Mutating a minibinder against an AAA family ATPase

The target is an AAA family ATPase, or possibly one domain of it.

Target sequence: MTTLHLMVGLPGAGKTTLARQLAAEQRALRLTPDEWMIPLFGAPDVNGRRDVLEGRMLALALEAVRLGIDVVLDFGCWSRDERSAVRSLTEAAGAVFRLVYLPVEPAAQRARIDRRREPALRIGDAELAQARALFEEPDRAETDGRAVDNPPAGSASWEEWAAARWPGLTQN

Starting binder sequence: LYDKLLPLVVSQDKDDLKNVPAEKVEKFVDKIVEHFMKFLAKHSDDSEEELEEYRKNMRKILMKLVKEHIENIKKNS

The two are predicted to dock like this:
């Protein structure tokens, strides 16, 4: 069964290293926004352009799984709603959704970020604290694939919610 | 649109990838770039010169992604 793997973790968790290994082992298409944002715009996010890029990458991922190609989506997806939306879209495309969560201890996280060769991916203590405050850690129901969340009030479906979250997701 | 061109890029058949004409790969990349730039331009006030620079750079990134994916398939078959 075709599988979309969603990499989840804070900066410095090792997501990209594991994503490369998984993509090679599974012959999966690996989509990593940082590898596109930096050459295009010089930064990991510029004026909401990351959201548009991620939407186009998610659209490409869904097309790939419909054609039987495994995908590794190396997004952050710090919120539970984001992860639920990707799961719902993946399952609607007829593929298996797999959440790959990499936790990281703060000290190890700091050390790994300090060692990054790409300066645009180095972030300071205030940015790390904000990331940790925004991050909704996956619980066991999510990591075991048992989570069945409805979209938040105001959205009729995860498709509608996702289209608002990622402006580039749909062709309008 | 993507469903007609995407199999050329993500095929797991090594022989199919060896024989893919460069023109088909370039057409696939150009269609993806077109769709990315359409949404980027819709959500920004960038000048035409800036958008054209982004288009050229996006094309380079996608060509690199396609080549990397092809190499991964050849390596692991």
């Amino acid at each position: 069964m075709t599988t979309l793997h969603l990499m989840v973790g804070l900066p410095g968790a090792g997501k990209t290293t594991l994503a490369r290994q998984l993509a090679a082992e599974q012959r999966a298409l690996r989509l990593t926004p940082d590898e596109w944002m930096i050459p295009l715009f010089g930064a990991p996010d510029v004026n909401g352009r990351r959201d548009v890029l991620e939407g186009r990458m998610l659209a490409l991922a869904l097309e790939a799984v419909r054609l039987g190609i495994d995908v590794v989506l190396d997004f952050g997806c710090w919120s539970r709603d984001e992860r639920s939306a990707v799961r719902s879209l993946t399952e609607a495309a007829g593929a298996v959704f797999r959440l790959v969560y990499l936790p990281v201890e703060p000290a190890a996280q700091r050390a790994r970020i300090d060692r990054r060769r790409e300066p645009a991916l180095r972030i300071g203590d205030a940015e790390l604290a904000q990331a940790r405050a925004l991050f909704e850690e996956p619980d066991r129901a999510e990591t075991d694939g048992r989570a069945v969340d409805n979209p938040p009030a105001g959205s009729a479906s995860w498709e509608e919610w996702a289209a608002a979250r990622w402006p580039g997701l749909t062709q309008n | 649109l993507y469903d007609k061109l995407l199999p050329l890029v993500v095929s797991q058949d090594k022989d199919d990838l060896k024989n893919v004409p460069a023109e088909k790969v370039e057409k696939f990349v150009d269609k993806i770039v077109e769709h990315f730039m359409k949404f980027l331009a819709k959500h920004s006030d960038d000048s035409e010169e800036e958008l054209e620079e982004y288009r050229k750079n996006m094309r380079k990134i996608l060509m690199k992604l396609v080549k990397e994916h092809i190499e991964n398939i050849k390596k692991n078959s």

All structures and binding changes here are computed predictions, and none is a laboratory measurement.

The first mutant combines V10I, D46L and E68D, and it is a poorer predicted binder than the starting design, our initial reference. In that design, binder V10 rests against target I69, while binder D46 and E68 form salt bridges with target R49 and R30. The mutant cannot be placed on the target with confidence. Leucine removes one negative charge and aspartate shortens the reach of the other, so weakened charge pairing is plausible, but the three effects cannot be separated.

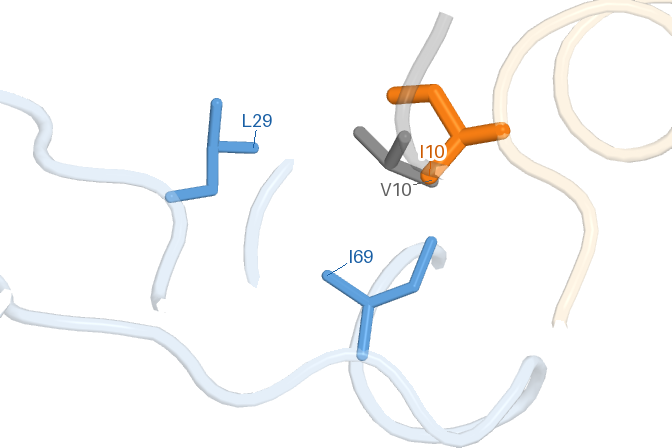
V10I beside target L29 and I69, with the old side chain in gray, the new one in orange and target residues in blue. Only one of the repeated predictions is pictured each time, with dashes for its possible hydrogen bonds; a bond that most other predictions lack is treated as absent in the text.

With N57Y, computed binding goes down. The binder's asparagine, in helix 4, only grazes target P39 and L40. A tyrosine ring may be too bulky for this spot, although the mutant has no reliable binding geometry in which to check that.

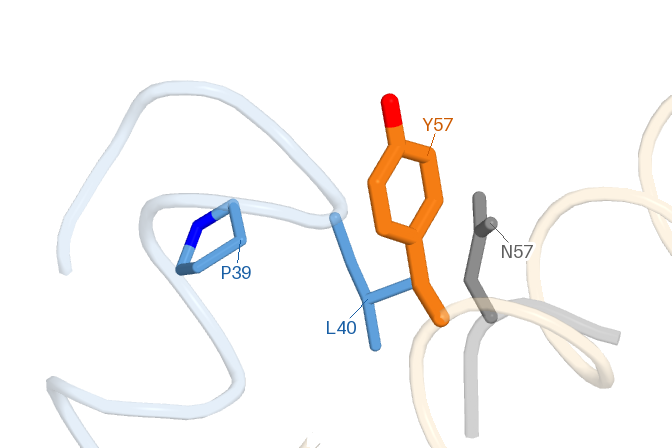
N57Y with target P39 and L40.

D3E comes out ahead in the prediction. In the loop at the binder's N-terminus, the aspartate only brushes target E63 and L67, and the longer glutamate makes no consistent contact. Elsewhere, binder Q12 gains a hydrogen bond to the backbone of target R27. The local contacts do not explain the gain, but the mutant becomes the reference.

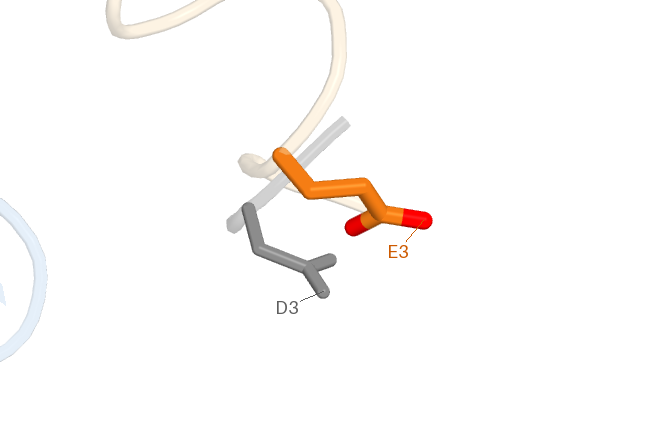
D3E, with no target residue close enough to be drawn.

The pair L40V and I61M underperforms in silico. Binder L40, in helix 3, lies against target F41 and R49, and the shorter valine reaches only F41. Binder I61, in helix 4, covers target W36, P39 and L40, whereas methionine keeps only P39. Binder N57 and Q12 pick up contacts, but these apparently do not make up for the thinner packing on the hydrophobic patch around target W36. Either mutation could be responsible.

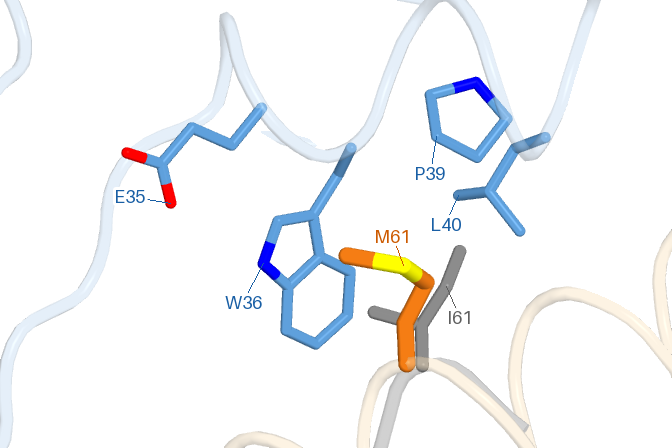
I61M with target E35, W36, P39 and L40.

L40K together with E68K is far inferior by the score, and no dependable complex emerges. In the reference, binder L40 contacts target F41 and R49, and binder E68 is only loosely in touch with target R30. Both mutations thus bring a positive charge toward a target arginine, and the first also gives up a hydrophobic side chain. Repulsion and lost packing are reasonable suspects.

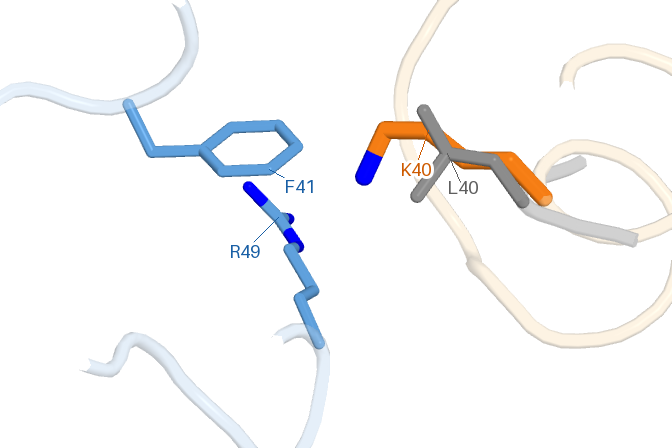
L40K, laid onto the earlier design's pose, with target F41 and R49.

L6F is a better predicted binder. Binder position 6, in helix 1, sits on target L60, E63, A64 and L67 both before and after the mutation, while its neighbor P7 loses contact with target L67. Since the partners of position 6 stay the same, the likely explanation is that a broad ring covers this mostly nonpolar face of a target helix more fully than leucine does. F6 enters the reference.

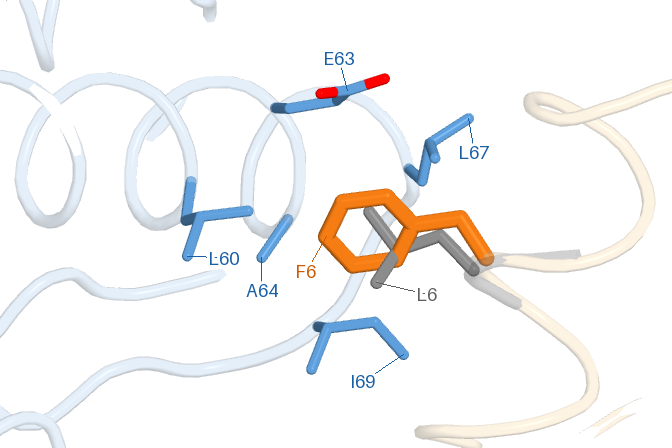
L6F with target L60, E63, A64, L67 and I69.

Computed binding goes down sharply with L65R. The binder's leucine, in helix 4, nestles against target L29 and W36, and with arginine the prediction settles on no trustworthy arrangement. Burying a charged group among nonpolar side chains costs it its water, which may be the problem here.

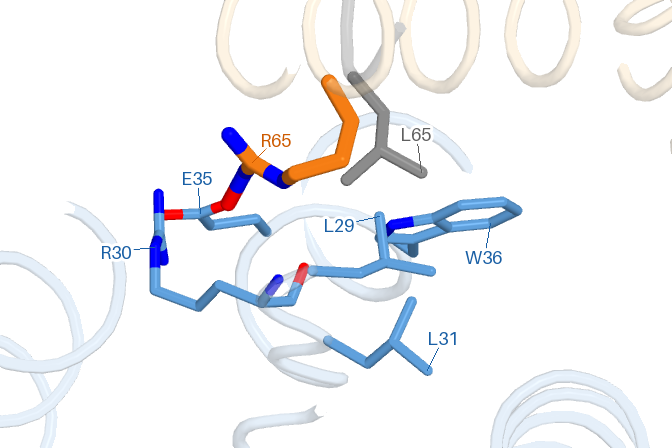
L65R with target L29, R30, L31, E35 and W36.

The mutant carrying V10F and H35F outperforms the reference in silico. Binder F10 keeps the valine's contact with target I69 and extends to target L29. In helix 3, binder H35 has little contact with target R56 and Q171, but F35 lies across R56, A59 and L60, and its backbone accepts a hydrogen bond from R56. Binder F6, P7 and F36 also gain contacts, while Q12 loses its hold on target D70. Both rings appear to cover more nonpolar surface, though neither can be credited separately. The two are carried forward.

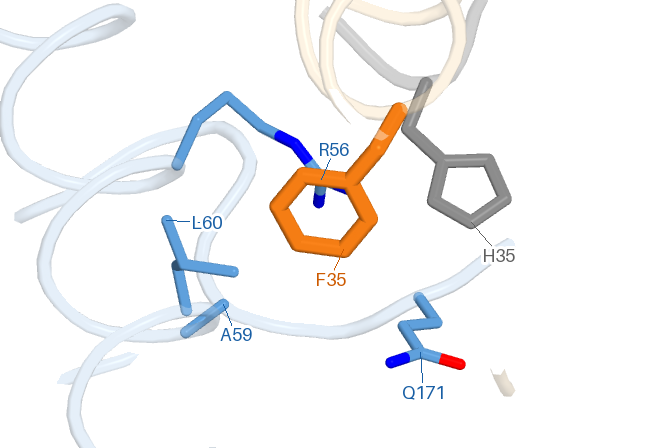
H35F with target R56, A59, L60 and Q171.

S44T leaves the score essentially level. Serine and threonine alike sit at the edge of target R49's reach, in the binder loop after helix 3. The added methyl group finds nothing new to touch, and the reference keeps its serine.

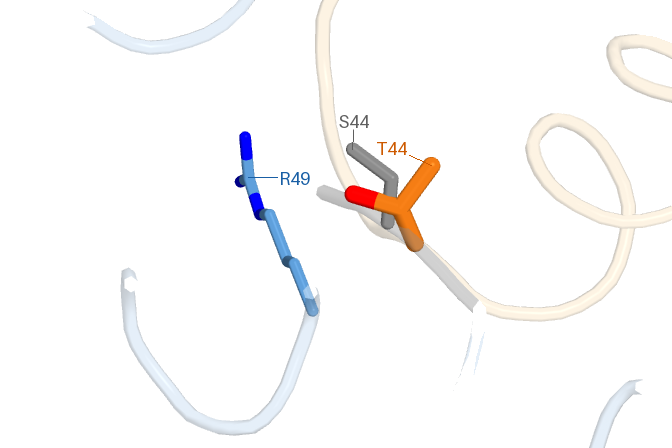
S44T with target R49.

L65R, made now on the reference containing F10 and F35, comes out far behind in the prediction. Here the leucine contacts target L29. The arginine gives that up, forming a salt bridge with target E35 and a hydrogen bond to the backbone of target R30, but it also comes close to R30's positive charge. Binder E68 loses its salt bridge with R30, and binder N76 its hydrogen bond to target A24, while a few contacts form elsewhere. A new salt bridge, it seems, can be a poor trade when it replaces nonpolar packing and disturbs an existing charge pair.

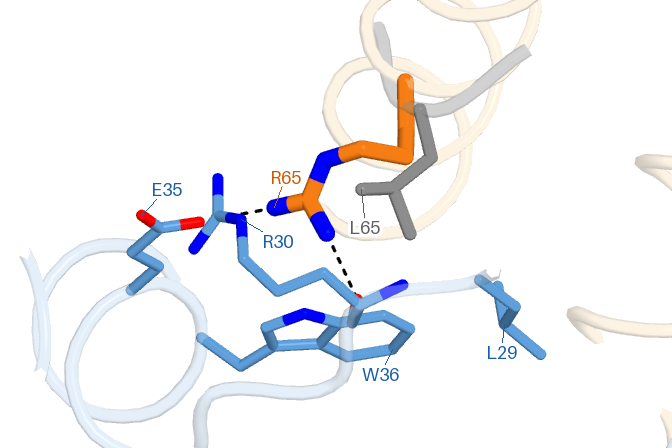
L65R with target L29, R30, E35 and W36.

H69L is inferior by the score. The binder's histidine, in helix 4, just skims target R27, whereas leucine settles against target I69. Binder F39 and N76 gain contacts too, but in helix 1, F6 loses target L29 and I69, and P7 loses target L67. The leucine may be competing for a surface that helix 1 already covers well.

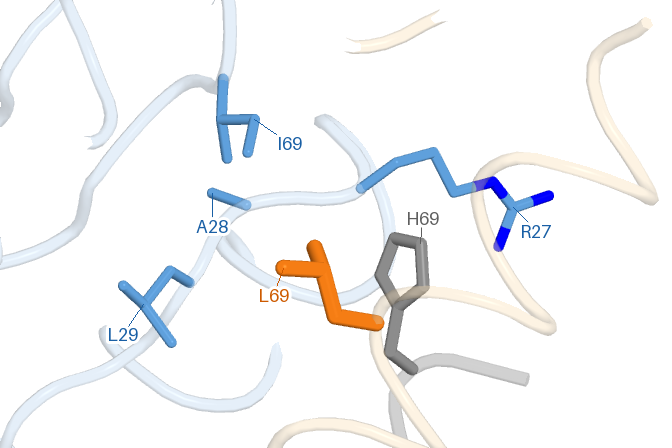
H69L with target R27, A28, L29 and I69.

With Y54D, computed binding is about unchanged. The binder's tyrosine, in helix 4, leans on target L40 and F41 and hydrogen-bonds to target R49. Aspartate retains only a faint touch on L40 and F41, and elsewhere binder E3 comes near the like-charged target E63. These contacts do not explain the lack of a penalty, but the tyrosine is evidently dispensable in this prediction. The reference keeps Y54.

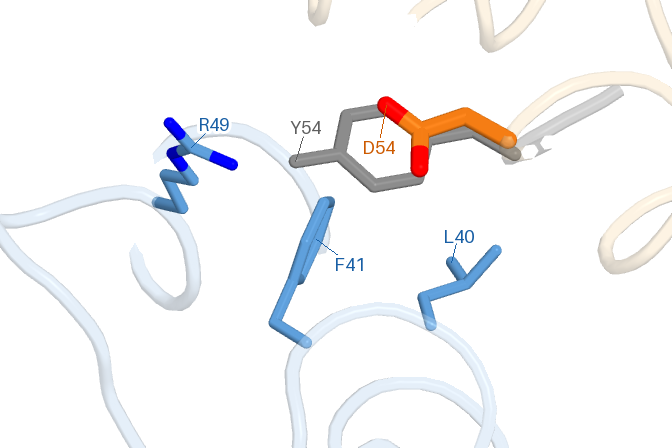
Y54D with target L40, F41 and R49.

N76I comes out neither ahead nor behind in the prediction. Near the end of helix 4, binder N76 hydrogen-bonds to the backbone of target A24 and, through its own backbone, to target R27. Isoleucine instead rests against target E25 and R27. Packing and hydrogen bonding seem roughly interchangeable at this edge, and the asparagine stays.

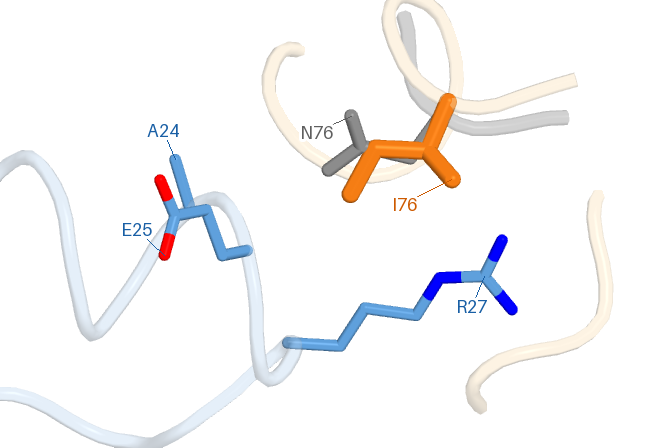
N76I with target A24, E25 and R27.

The combination of E3R, F6Y and Y54F is a poorer predicted binder. Binder R3 swaps the glutamate's contact with target L67, present in this reference, for a salt bridge with target E63. Binder Y6 keeps the phenylalanine's partners, target L29, L60, A64, L67 and I69, and adds E63 and a hydrogen bond to the L60 backbone. Binder F54 keeps target F41 but loses L40 and the bond to R49. Because Y54D is tolerated, suspicion leans toward the other two mutations, perhaps the cost of burying a hydroxyl at position 6, but none is isolated.

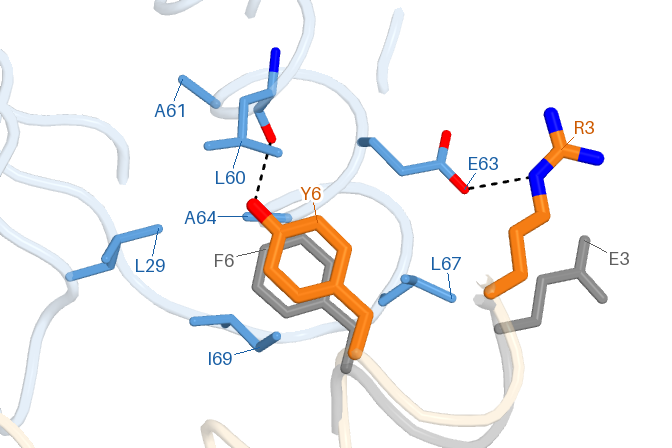
F6Y and E3R with target L29, L60, A61, E63, A64, L67 and I69.

F10G with L65K underperforms by a wide margin in silico. In the reference, both binder residues touch target L29, and F10 also covers target I69. The mutant has no credible docked structure. Glycine removes the ring and tends to destabilize helices, while lysine again puts a positive charge at position 65. The outcome agrees with both L65R mutants, though the glycine may contribute as well.

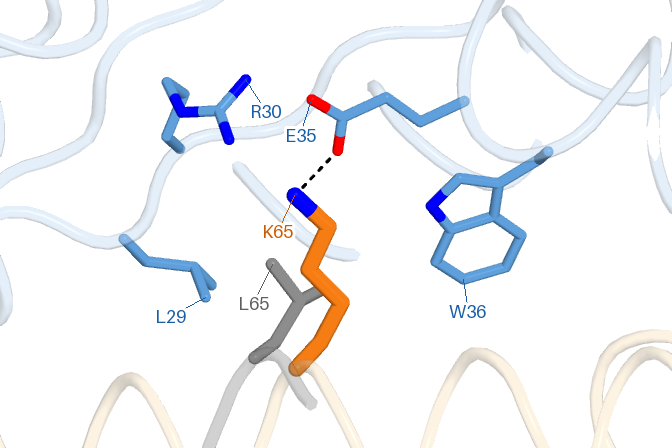
L65K with target L29, R30, E35 and W36.

F39A, S44T and N57I together are superior by the score. In helix 3, binder A39 keeps the phenylalanine's contact with target R56 and touches Q171 in place of G168. Binder T44 now hydrogen-bonds to target R49, and binder I57 packs against target P39 and L40, which asparagine only grazed. A compact nonpolar side chain may suit position 57 where the large tyrosine does not. S44T alone was neutral, so the gain probably needs at least one of the other mutations. All three join the reference.

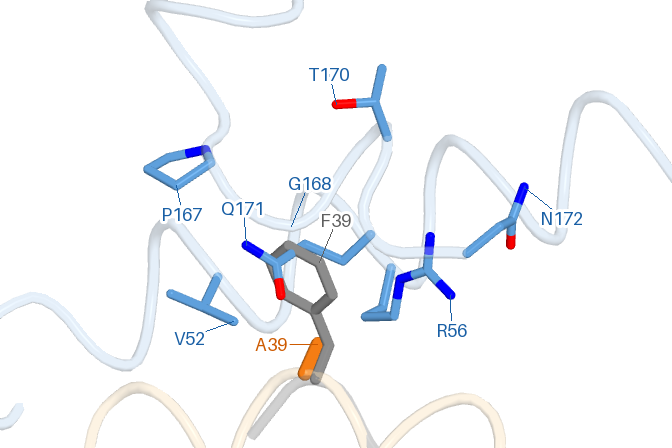
F39A with target V52, R56, P167, G168, T170, Q171 and N172.

On this reference, H69L makes computed binding go down. Once more the binder exchanges a marginal contact with target R27 for packing on target I69. Binder N72 gains R27, but F6 and F10 both lose target L29, and P7 loses target L67. The same pattern in two backgrounds supports the inference that this leucine unsettles helix 1.

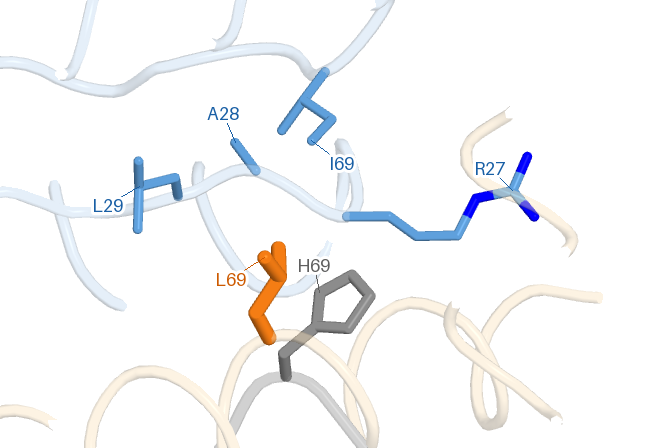
H69L with target R27, A28, L29 and I69.

The best design overall carries D3E, L6F, V10F, H35F, F39A, S44T and N57I. It is a far better predicted binder than the starting design, and its interface is modelled with confidence.

Final binder sequence: LYEKLFPLVFSQDKDDLKNVPAEKVEKFVDKIVEFFMKALAKHTDDSEEELEEYRKIMRKILMKLVKEHIENIKKNS

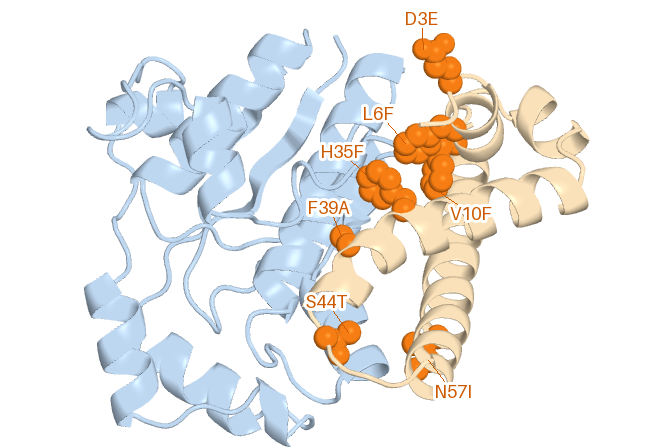
The final complex, with the target in pale blue, the binder in pale orange and side chains that differ from the start as orange spheres.

The predictions favor broad nonpolar coverage of two neighboring target regions. One comprises target L29, A59, L60, A64, L67 and I69, and suits phenylalanine at binder positions 6, 10 and 35, with the clearest evidence for position 6. The other runs across target W36, P39, L40, F41, V52 and L53, and is met by binder F36, L40, I57, M58, I61 and L62. Here the predictions favor retaining leucine at 40 and isoleucine at 61, and a medium-sized aliphatic residue at 57.

Around these regions, the favored design pairs binder D46 and E68 with target R49 and R30, and adds a hydrogen bond from binder T44 to R49. It keeps leucine at binder position 65, even though that residue makes no steady contact in the final model. Positions 54 and 76 tolerate quite different side chains, and alanine suffices at 39 in the final combination.

The predictions disfavor a positive charge at binder position 65, lysines introduced together at 40 and 68, tyrosine at 57 and leucine at 69. They also caution against adding a salt bridge or a new hydrophobic contact at the expense of the packing already around it.